User: The target is a pectinesterase inhibitor from the mallow family, possibly a single domain of it.

Target sequence: MAIKFYTSFSLVFLAAAGTFLLSGQGAEARIFGNGLCRDSDYPMLCGKILKGAEFFTDPKLATGIYIKALIDETNKAKLRAAAFGQDAKVKACVSRYDDAIDNLLKSLNNLKQNDAGSLMSSLSAVVSSYGSCADEFADAGQRNPFAATTKYNSRMASNCLALASQIKS

Starting minibinder, 63 residues: DDDEDDEESARILAKTTEIIKSAKDFMSKDEIEKAVNDLMRRNPDLSDEAKAAIREAFRRIMA

Predicted starting complex, target first:
């Protein structure tokens, strides 16, 4: 967004510039992975999660591994949140983590059924659930005790959406 | 060096076996087989023993 004249032209160039940034990060993703992480927002995290799977180039396989990792991380987040106590905002976050787990399980089935539209929808709902937990504390003017967990899970989910978008129907 | 190739092949086999087991939850046998065949094709440096072990692992897991 450096110059106004390029701004209206840059809806196309922002996509291309995003591609250039991902191509530069794609070189690093090839070091840590199989090139599938090239288009993700967090290529090093993507490569870490998919380490060992770099021998496979199948985006459906990568997405499935990522969904399973997200289920595991979200269960950990839920257990940690539940241990904080019975505060209404804490209970609301536990419910949002349950919603995320439900949508991750749905997304795993959507993937199994080759239903790309439902897969993208279910994964987007996961991102929304993480955001809703953060919003509970922000709306109350309170520090979010789950901020680091929410950030980590949201970055993983963003990468998962990028991987899922590479699946050919 | 043979020792480095053997260690790399063992690492690939162990990780591939783990991935095939995980993939059963969201991929069909035919889809997993295609992914394994693509892996073999893109990794010609894998030894014949490693490739055979990966195919055997696929058969055992998908039985």
């Amino acid at each position: 967004m450096a110059i106004k004249f390029y701004t209206s032209f840059s809806l196309v160039f922002l996509a291309a510039a995003g591609t250039f940034l991902l191509s530069g990060q794609g070189a690093e993703a090839r070091i840590f992975g199989n090139g599938l992480c090239r288009d993700s927002d967090y290529p090093m995290l993507c490569g870490k999660i998919l380490k060992g799977a770099e021998f496979f180039t199948d985006p459906k396989l990568a997405t499935g591994i990522y969904i399973k990792a997200l289920i595991d991380e979200t269960n950990k987040a839920k257990l940690r949140a539940a241990a904080f106590g019975q505060d209404a905002k804490v209970k609301a976050c536990v419910s949002r983590y349950d919603d995320a787990i439900d949508n991750l399980l749905k997304s795993l089935n959507n993937l199994k059924q080759n239903d790309a539209g439902s897969l993208m929808s279910s994964l987007s709902a996961v991102v929304s659930s993480y955001g809703s937990c953060a919003d509970e504390f922000a709306d109350a003017g309170q520090r979010n005790p789950f901020a680091a967990t929410t950030k980590y899970n949201s970055r993983m989910a963003s990468n998962c959406l990028a991987l899922a978008s590479q699946i050919k129907s | 060096d043979d020792d480095e190739d053997d260690e790399e092949s063992a690492r690939i086999l162990a990780k591939t076996t783990e991935i095939i087991k995980s993939a059963k939850d969201f991929m069909s046998k035919d889809e997993i087989e295609k992914a394994v065949n693509d892996l073999m094709r893109r990794n010609p440096d894998l030894s014949d023993e490693a490739k055979a072990a990966i195919r055997e692992a696929f058969r055992r897991i998908m039985a």

Where is the site?

Model: It spans a target loop around Phe55 and Phe56 and helical residues including Lys60, Leu61, Lys68, Leu108 and Leu111. All structures and effects here are computed, and none is measured.

User: Each substitution is in the binder, and each mutant builds on the running best, initially the starting design. What is the expected outcome of Ile19 to Leu with Phe26 to Met?

Model: Binding is likely far weaker. In the binder's first helix, Leu19 loses Ile19's contacts with the target's Leu61 and Ile65. In the following loop, Phe26 lies against the target's Leu61, Gly64, Ile65, Lys68, Leu108 and Leu111, whereas Met reaches only Gly64 and Lys68. Both changes thin the hydrophobic packing.

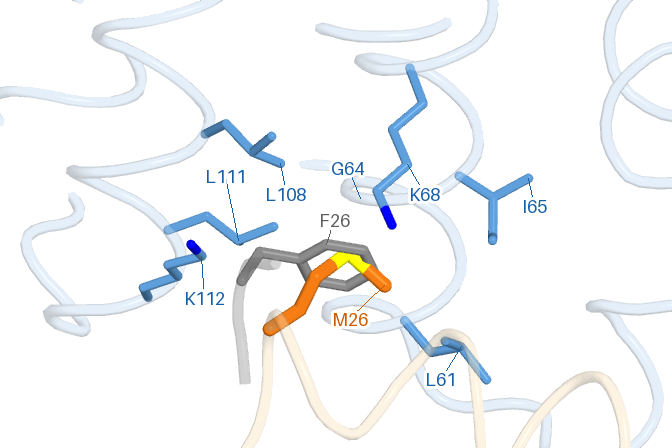
Phe26 to Met near target Leu61, Gly64 and Leu111, with the old side chain gray, the new orange and target residues blue. Only one of the repeated predictions is pictured each time, with dashes for its possible hydrogen bonds; some don't hold up in repeat predictions, and the text doesn't count them.

User: Does Asp25 to Leu with Met27 to Gln retain less predicted affinity?

Model: Yes, far less. Leu25 still touches the target's Lys68 but cannot form Asp25's salt bridge. Gln27 gains a hydrogen bond to target Asp58 while losing Met27's nonpolar contact with Leu61. Either loss could matter.

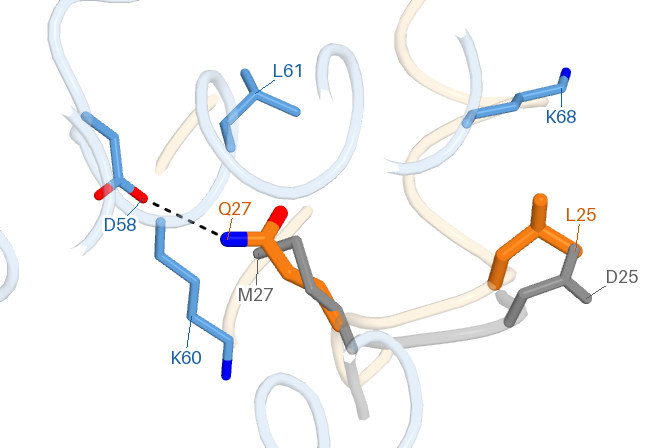
Met27 to Gln and Asp25 to Leu, with target Asp58, Lys60, Leu61 and Lys68.

User: Is Ile12 to Asp with Glu31 to Tyr a predicted improvement?

Model: No, a regression. Position 12, in the first helix, leaves the target's Phe55 for Phe5. In the second helix, Tyr31 trades Glu31's salt bridge with target Lys60 for a hydrogen bond to Asp58, and the binder shifts.

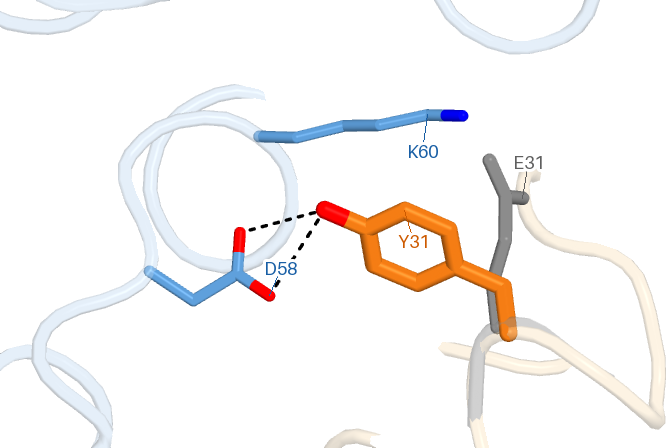
Glu31 to Tyr near target Asp58 and Lys60, with the old binder overlaid on the new pose.

User: Is Arg11 to Val with Phe26 to Lys predicted to be better, worse or the same?

Model: Far worse, with no reliable placement of the binder. Arg11 has no steady target contact to lose, so the likelier cause is Lys26, which would bring positive charge to a greasy patch bordered by target lysines.

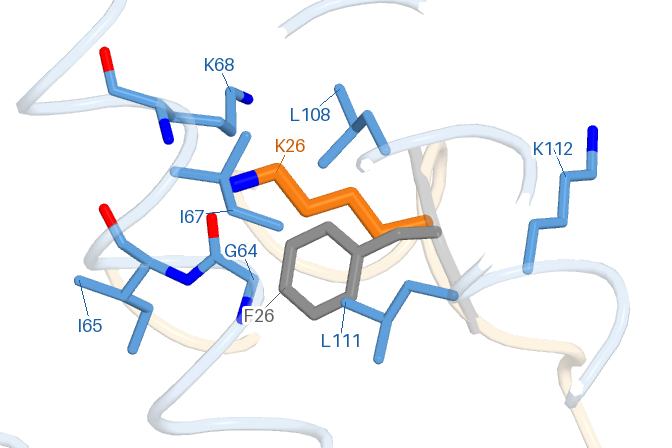
Phe26 to Lys, overlaid on the earlier pose, near target Lys68, Leu108 and Leu111.

User: What is expected from Phe26 to Leu with Glu31 to Gln?

Model: Binding is likely much impaired. Leu26, like Met, retains only the target's Gly64 and Lys68, suggesting that hydrophobicity cannot replace the ring's breadth. Neutral Gln31 also gives up the salt bridge and only grazes target Lys60.

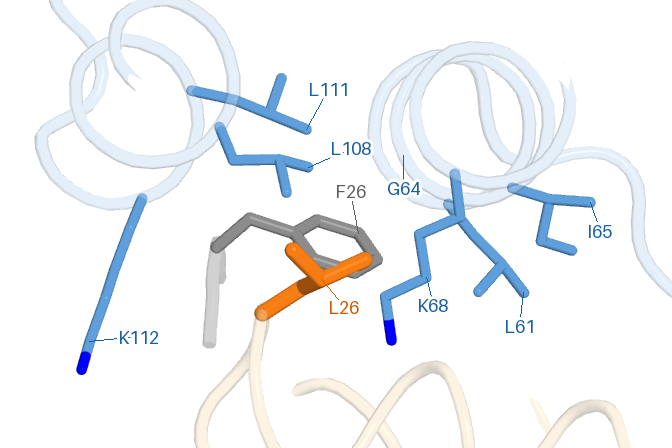
Phe26 to Leu near target Leu61, Gly64, Lys68 and Leu111.

User: Does Phe26 to Asp with Glu31 to Lys lower the predicted affinity?

Model: Yes, greatly, and the binder's position becomes uncertain. Asp26 would put a charge against the target's leucines, while Lys31 would probably repel Glu31's former partner, Lys60.

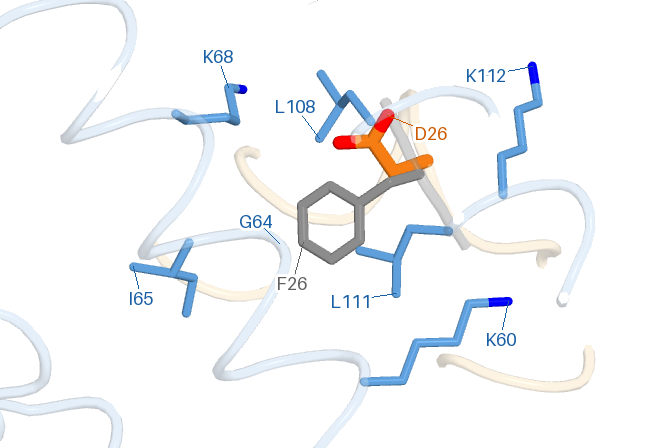
Phe26 to Asp, overlaid on the earlier pose, near target Lys68, Leu108 and Leu111.

User: Does Asp25 to Gly with Phe26 to Gln improve modelled binding?

Model: No, it is a large regression, without a dependable pose. Gly25 removes the charge paired with target Lys68 and may loosen the helix end. Polar Gln26 seems a poor substitute for the ring.

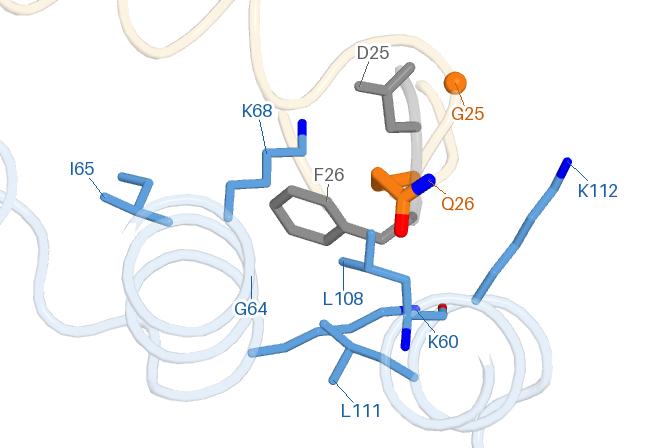
Phe26 to Gln and Asp25 to Gly near target Gly64, Lys68 and Leu111.

User: How does Met27 to Lys with Glu31 to Lys compare in the predictions?

Model: Far worse, with no convincing complex although Phe26 remains. Both original residues touch the target's Lys60, so lysines here plausibly crowd like charges together.

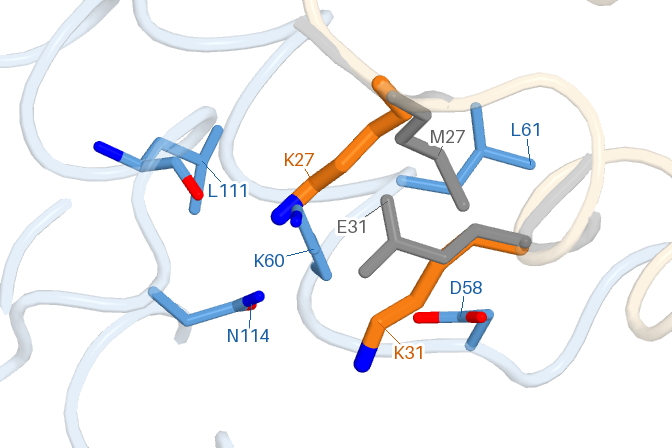
Met27 to Lys and Glu31 to Lys, overlaid on the earlier pose, near target Asp58, Lys60 and Leu61.

User: Give the expected outcome of Phe26 to Ser with Glu31 to Ile.

Model: Binding is likely far poorer, and no trustworthy pose emerges. Ser is presumably too small to cover the target's hydrophobic patch, and Ile cannot pair with the charge of its Lys60.

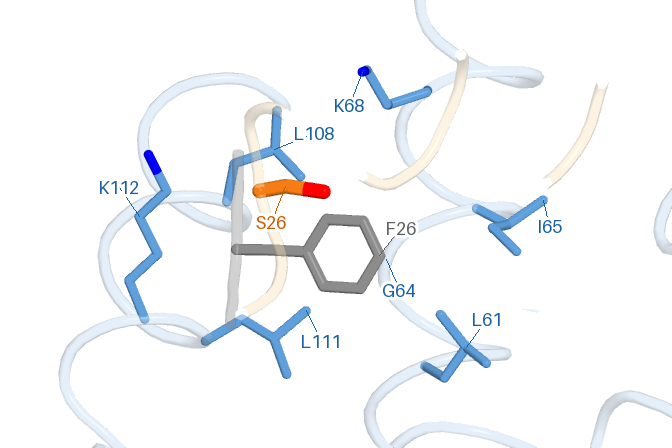
Phe26 to Ser near target Leu61, Leu108 and Leu111.

User: Does Asp25 to Leu with Asn43 to Trp retain less predicted affinity?

Model: No, about the same, so the running best stays. Leu25 again loses the salt bridge with target Lys68. Beyond the second helix, Trp43 rests on the target's Glu54 and Phe55, where Asn only brushed Phe55. Either Trp compensates or the bridge is dispensable, which would implicate Gln27 in the earlier Leu25 mutant.

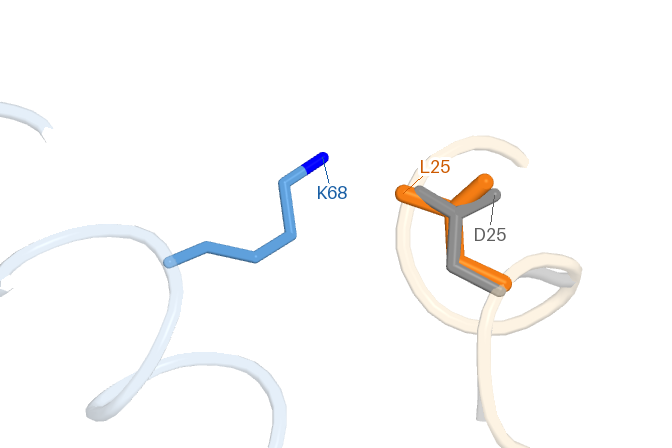
Asp25 to Leu beside target Lys68, with the old binder overlaid on the new pose.

User: Is Phe26 to Ser with Leu39 to Val expected to improve binding?

Model: No, it is a steep regression. Ser26 touches only the target's Leu111, and the binder shifts. Val39, in the second helix, keeps Leu39's contacts with target Phe55 and Phe56, so the missing ring is the likelier cause.

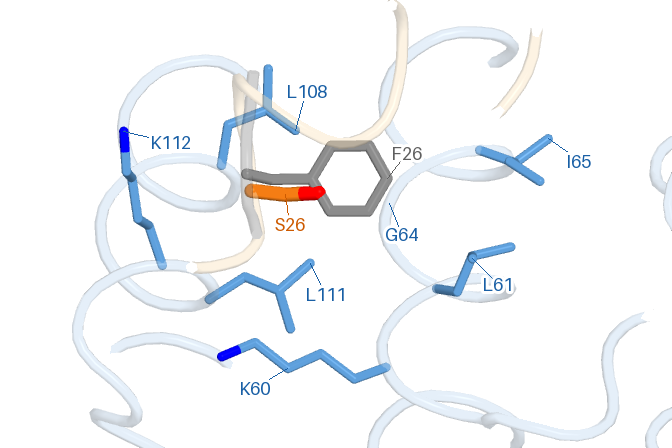
Phe26 to Ser near target Leu61, Gly64 and Leu111.

User: Is Ala23 to Lys with Arg42 to Ile modelled as better, worse or the same?

Model: Much worse, and the placement is unreliable. Ala23, in the first helix, just reaches the target's Leu61, where a long, charged Lys may not fit. Ile42, in the second, cannot make Arg42's side-chain hydrogen bond to target Thr57.

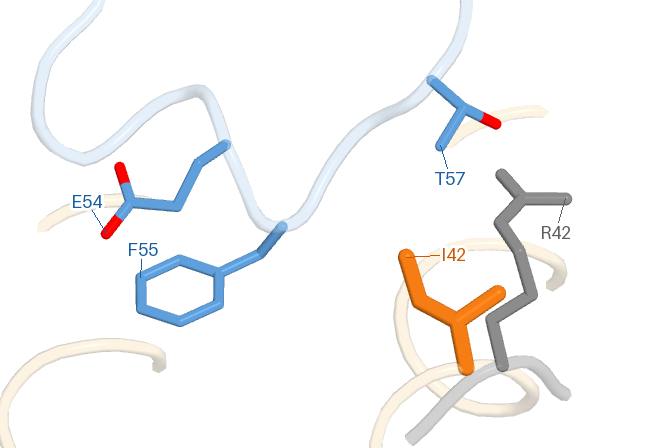
Arg42 to Ile, overlaid on the earlier pose, near target Glu54, Phe55 and Thr57.

User: What is the expected outcome of Ile19 to Val with Ala35 to Val?

Model: Binding is likely improved, and this becomes the running best. Val19 keeps Ile19's contacts with the target's Ala53, Phe56, Leu61 and Ile65, perhaps because both branch near the backbone, unlike Leu. Val35, in the second helix, still meets target Phe56 and now reaches Asp58. The binder's Arg42 adds a hydrogen bond to the backbone of target Phe55. The pair may fit more snugly, though neither earns the credit alone.

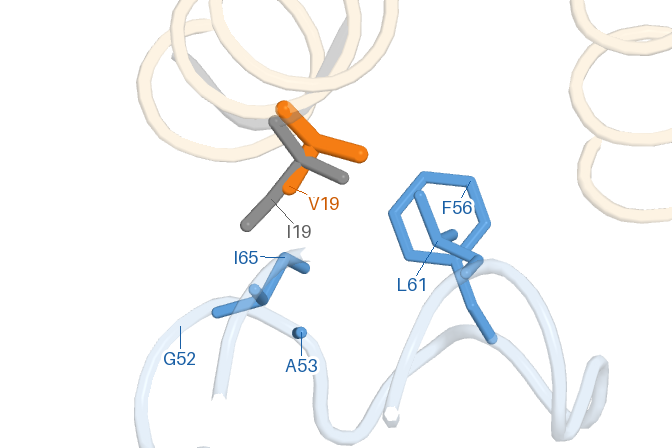
Ile19 to Val among target Ala53, Phe56, Leu61 and Ile65.

User: Does Ile12 to Thr with Ser22 to Leu reduce predicted affinity?

Model: No, it stays about level, and neither is kept. Thr12 preserves the contact with target Phe55. Leu22, in the first helix, replaces Ser22's hydrogen bonds to target Lys68 with packing, possibly an even trade.

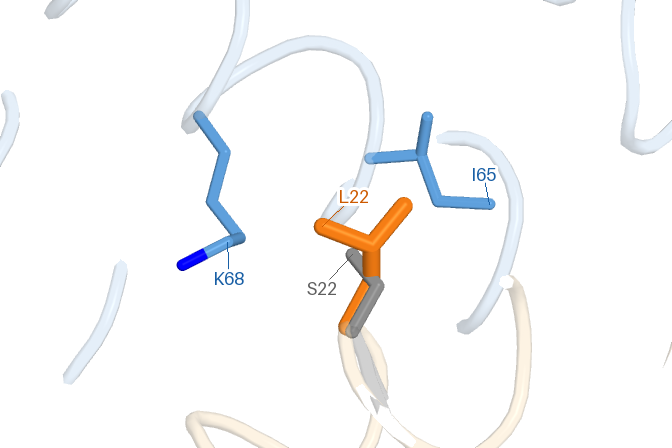
Ser22 to Leu near target Ile65 and Lys68, with the old binder overlaid on the new pose.

User: Is Leu39 to Ala with Leu46 to Phe a predicted improvement?

Model: Yes, and both join the running best. Ala39 keeps the target's Phe56 but releases Phe55, which is met by Phe46 from a loop position that had no steady contact. The smaller residue may make room for the rings to meet. The binder's Asn43 gains a hydrogen bond to target Arg30, while Arg42 loses its bond to the Phe55 backbone.

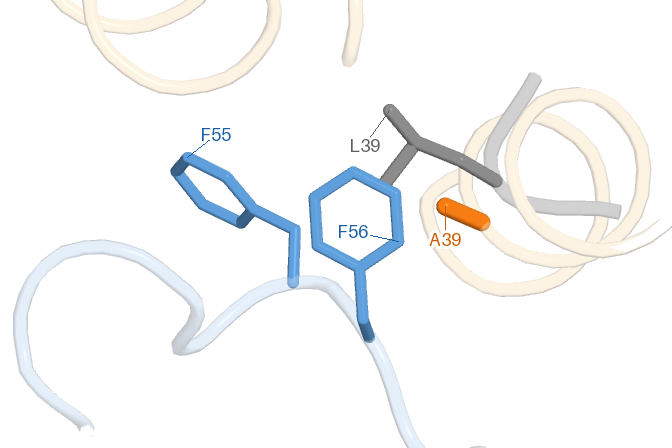
Leu39 to Ala beside target Phe55 and Phe56.

User: Is Thr16 to Val with Ser22 to Leu predicted to be better, worse or the same?

Model: About the same, so neither is carried forward. Val16, in the first helix, matches Thr in shape and still touches target Phe56. Leu22 again swaps hydrogen bonds for packing against target Lys68, and the binder's Asn43 loses its bond to target Arg30.

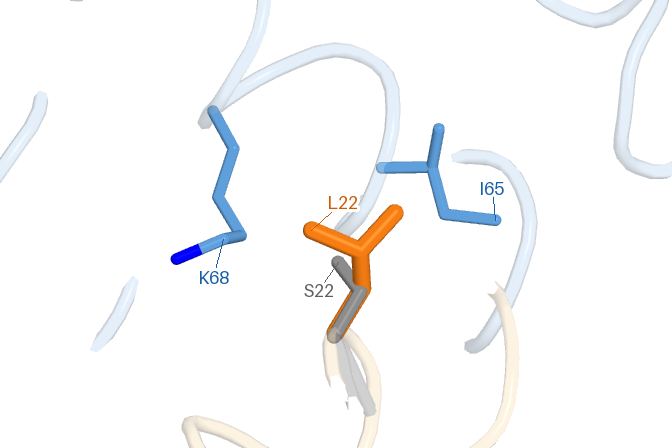
Ser22 to Leu near target Ile65 and Lys68.

User: Which design is best overall?

Model: The one with Val19, Val35, Ala39 and Phe46, which has a confidently modelled interface and is predicted to bind better than the start.

Final sequence: DDDEDDEESARILAKTTEVIKSAKDFMSKDEIEKVVNDAMRRNPDFSDEAKAAIREAFRRIMA

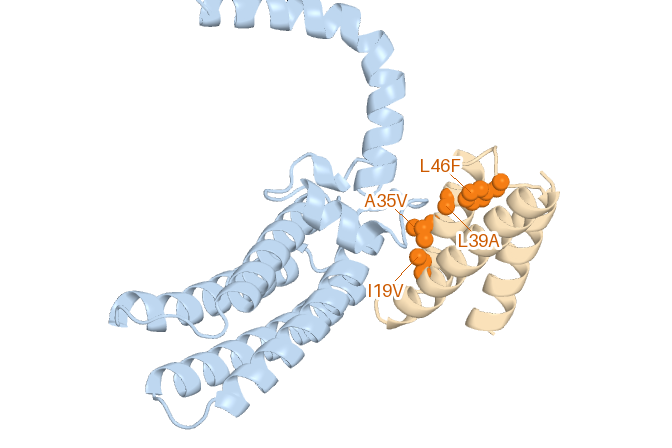
The final complex, target pale blue and binder pale orange, with changed side chains as orange spheres.

User: What does this target want from a binder?

Model: The predictions favor covering two hydrophobic areas. Binder position 26 suits an aromatic ring against the target's Leu61, Gly64, Leu108 and Leu111. Every mutant replacing Phe26 fares far worse, though each carries another substitution. Around the target's Phe55 and Phe56, they favor compact valines at binder positions 19 and 35, and a small Ala39 paired with an aromatic Phe46.

They also favor keeping the binder's nonpolar Met27 on target Leu61, acidic Glu31 opposite Lys60, and Arg42 hydrogen-bonded to Thr57. Binder positions 12, 16, 22 and 25 appear more tolerant. They disfavor aliphatic, polar or charged replacements at 26, added positive charge near target Lys60 and, tentatively, a bulky charged residue at 23.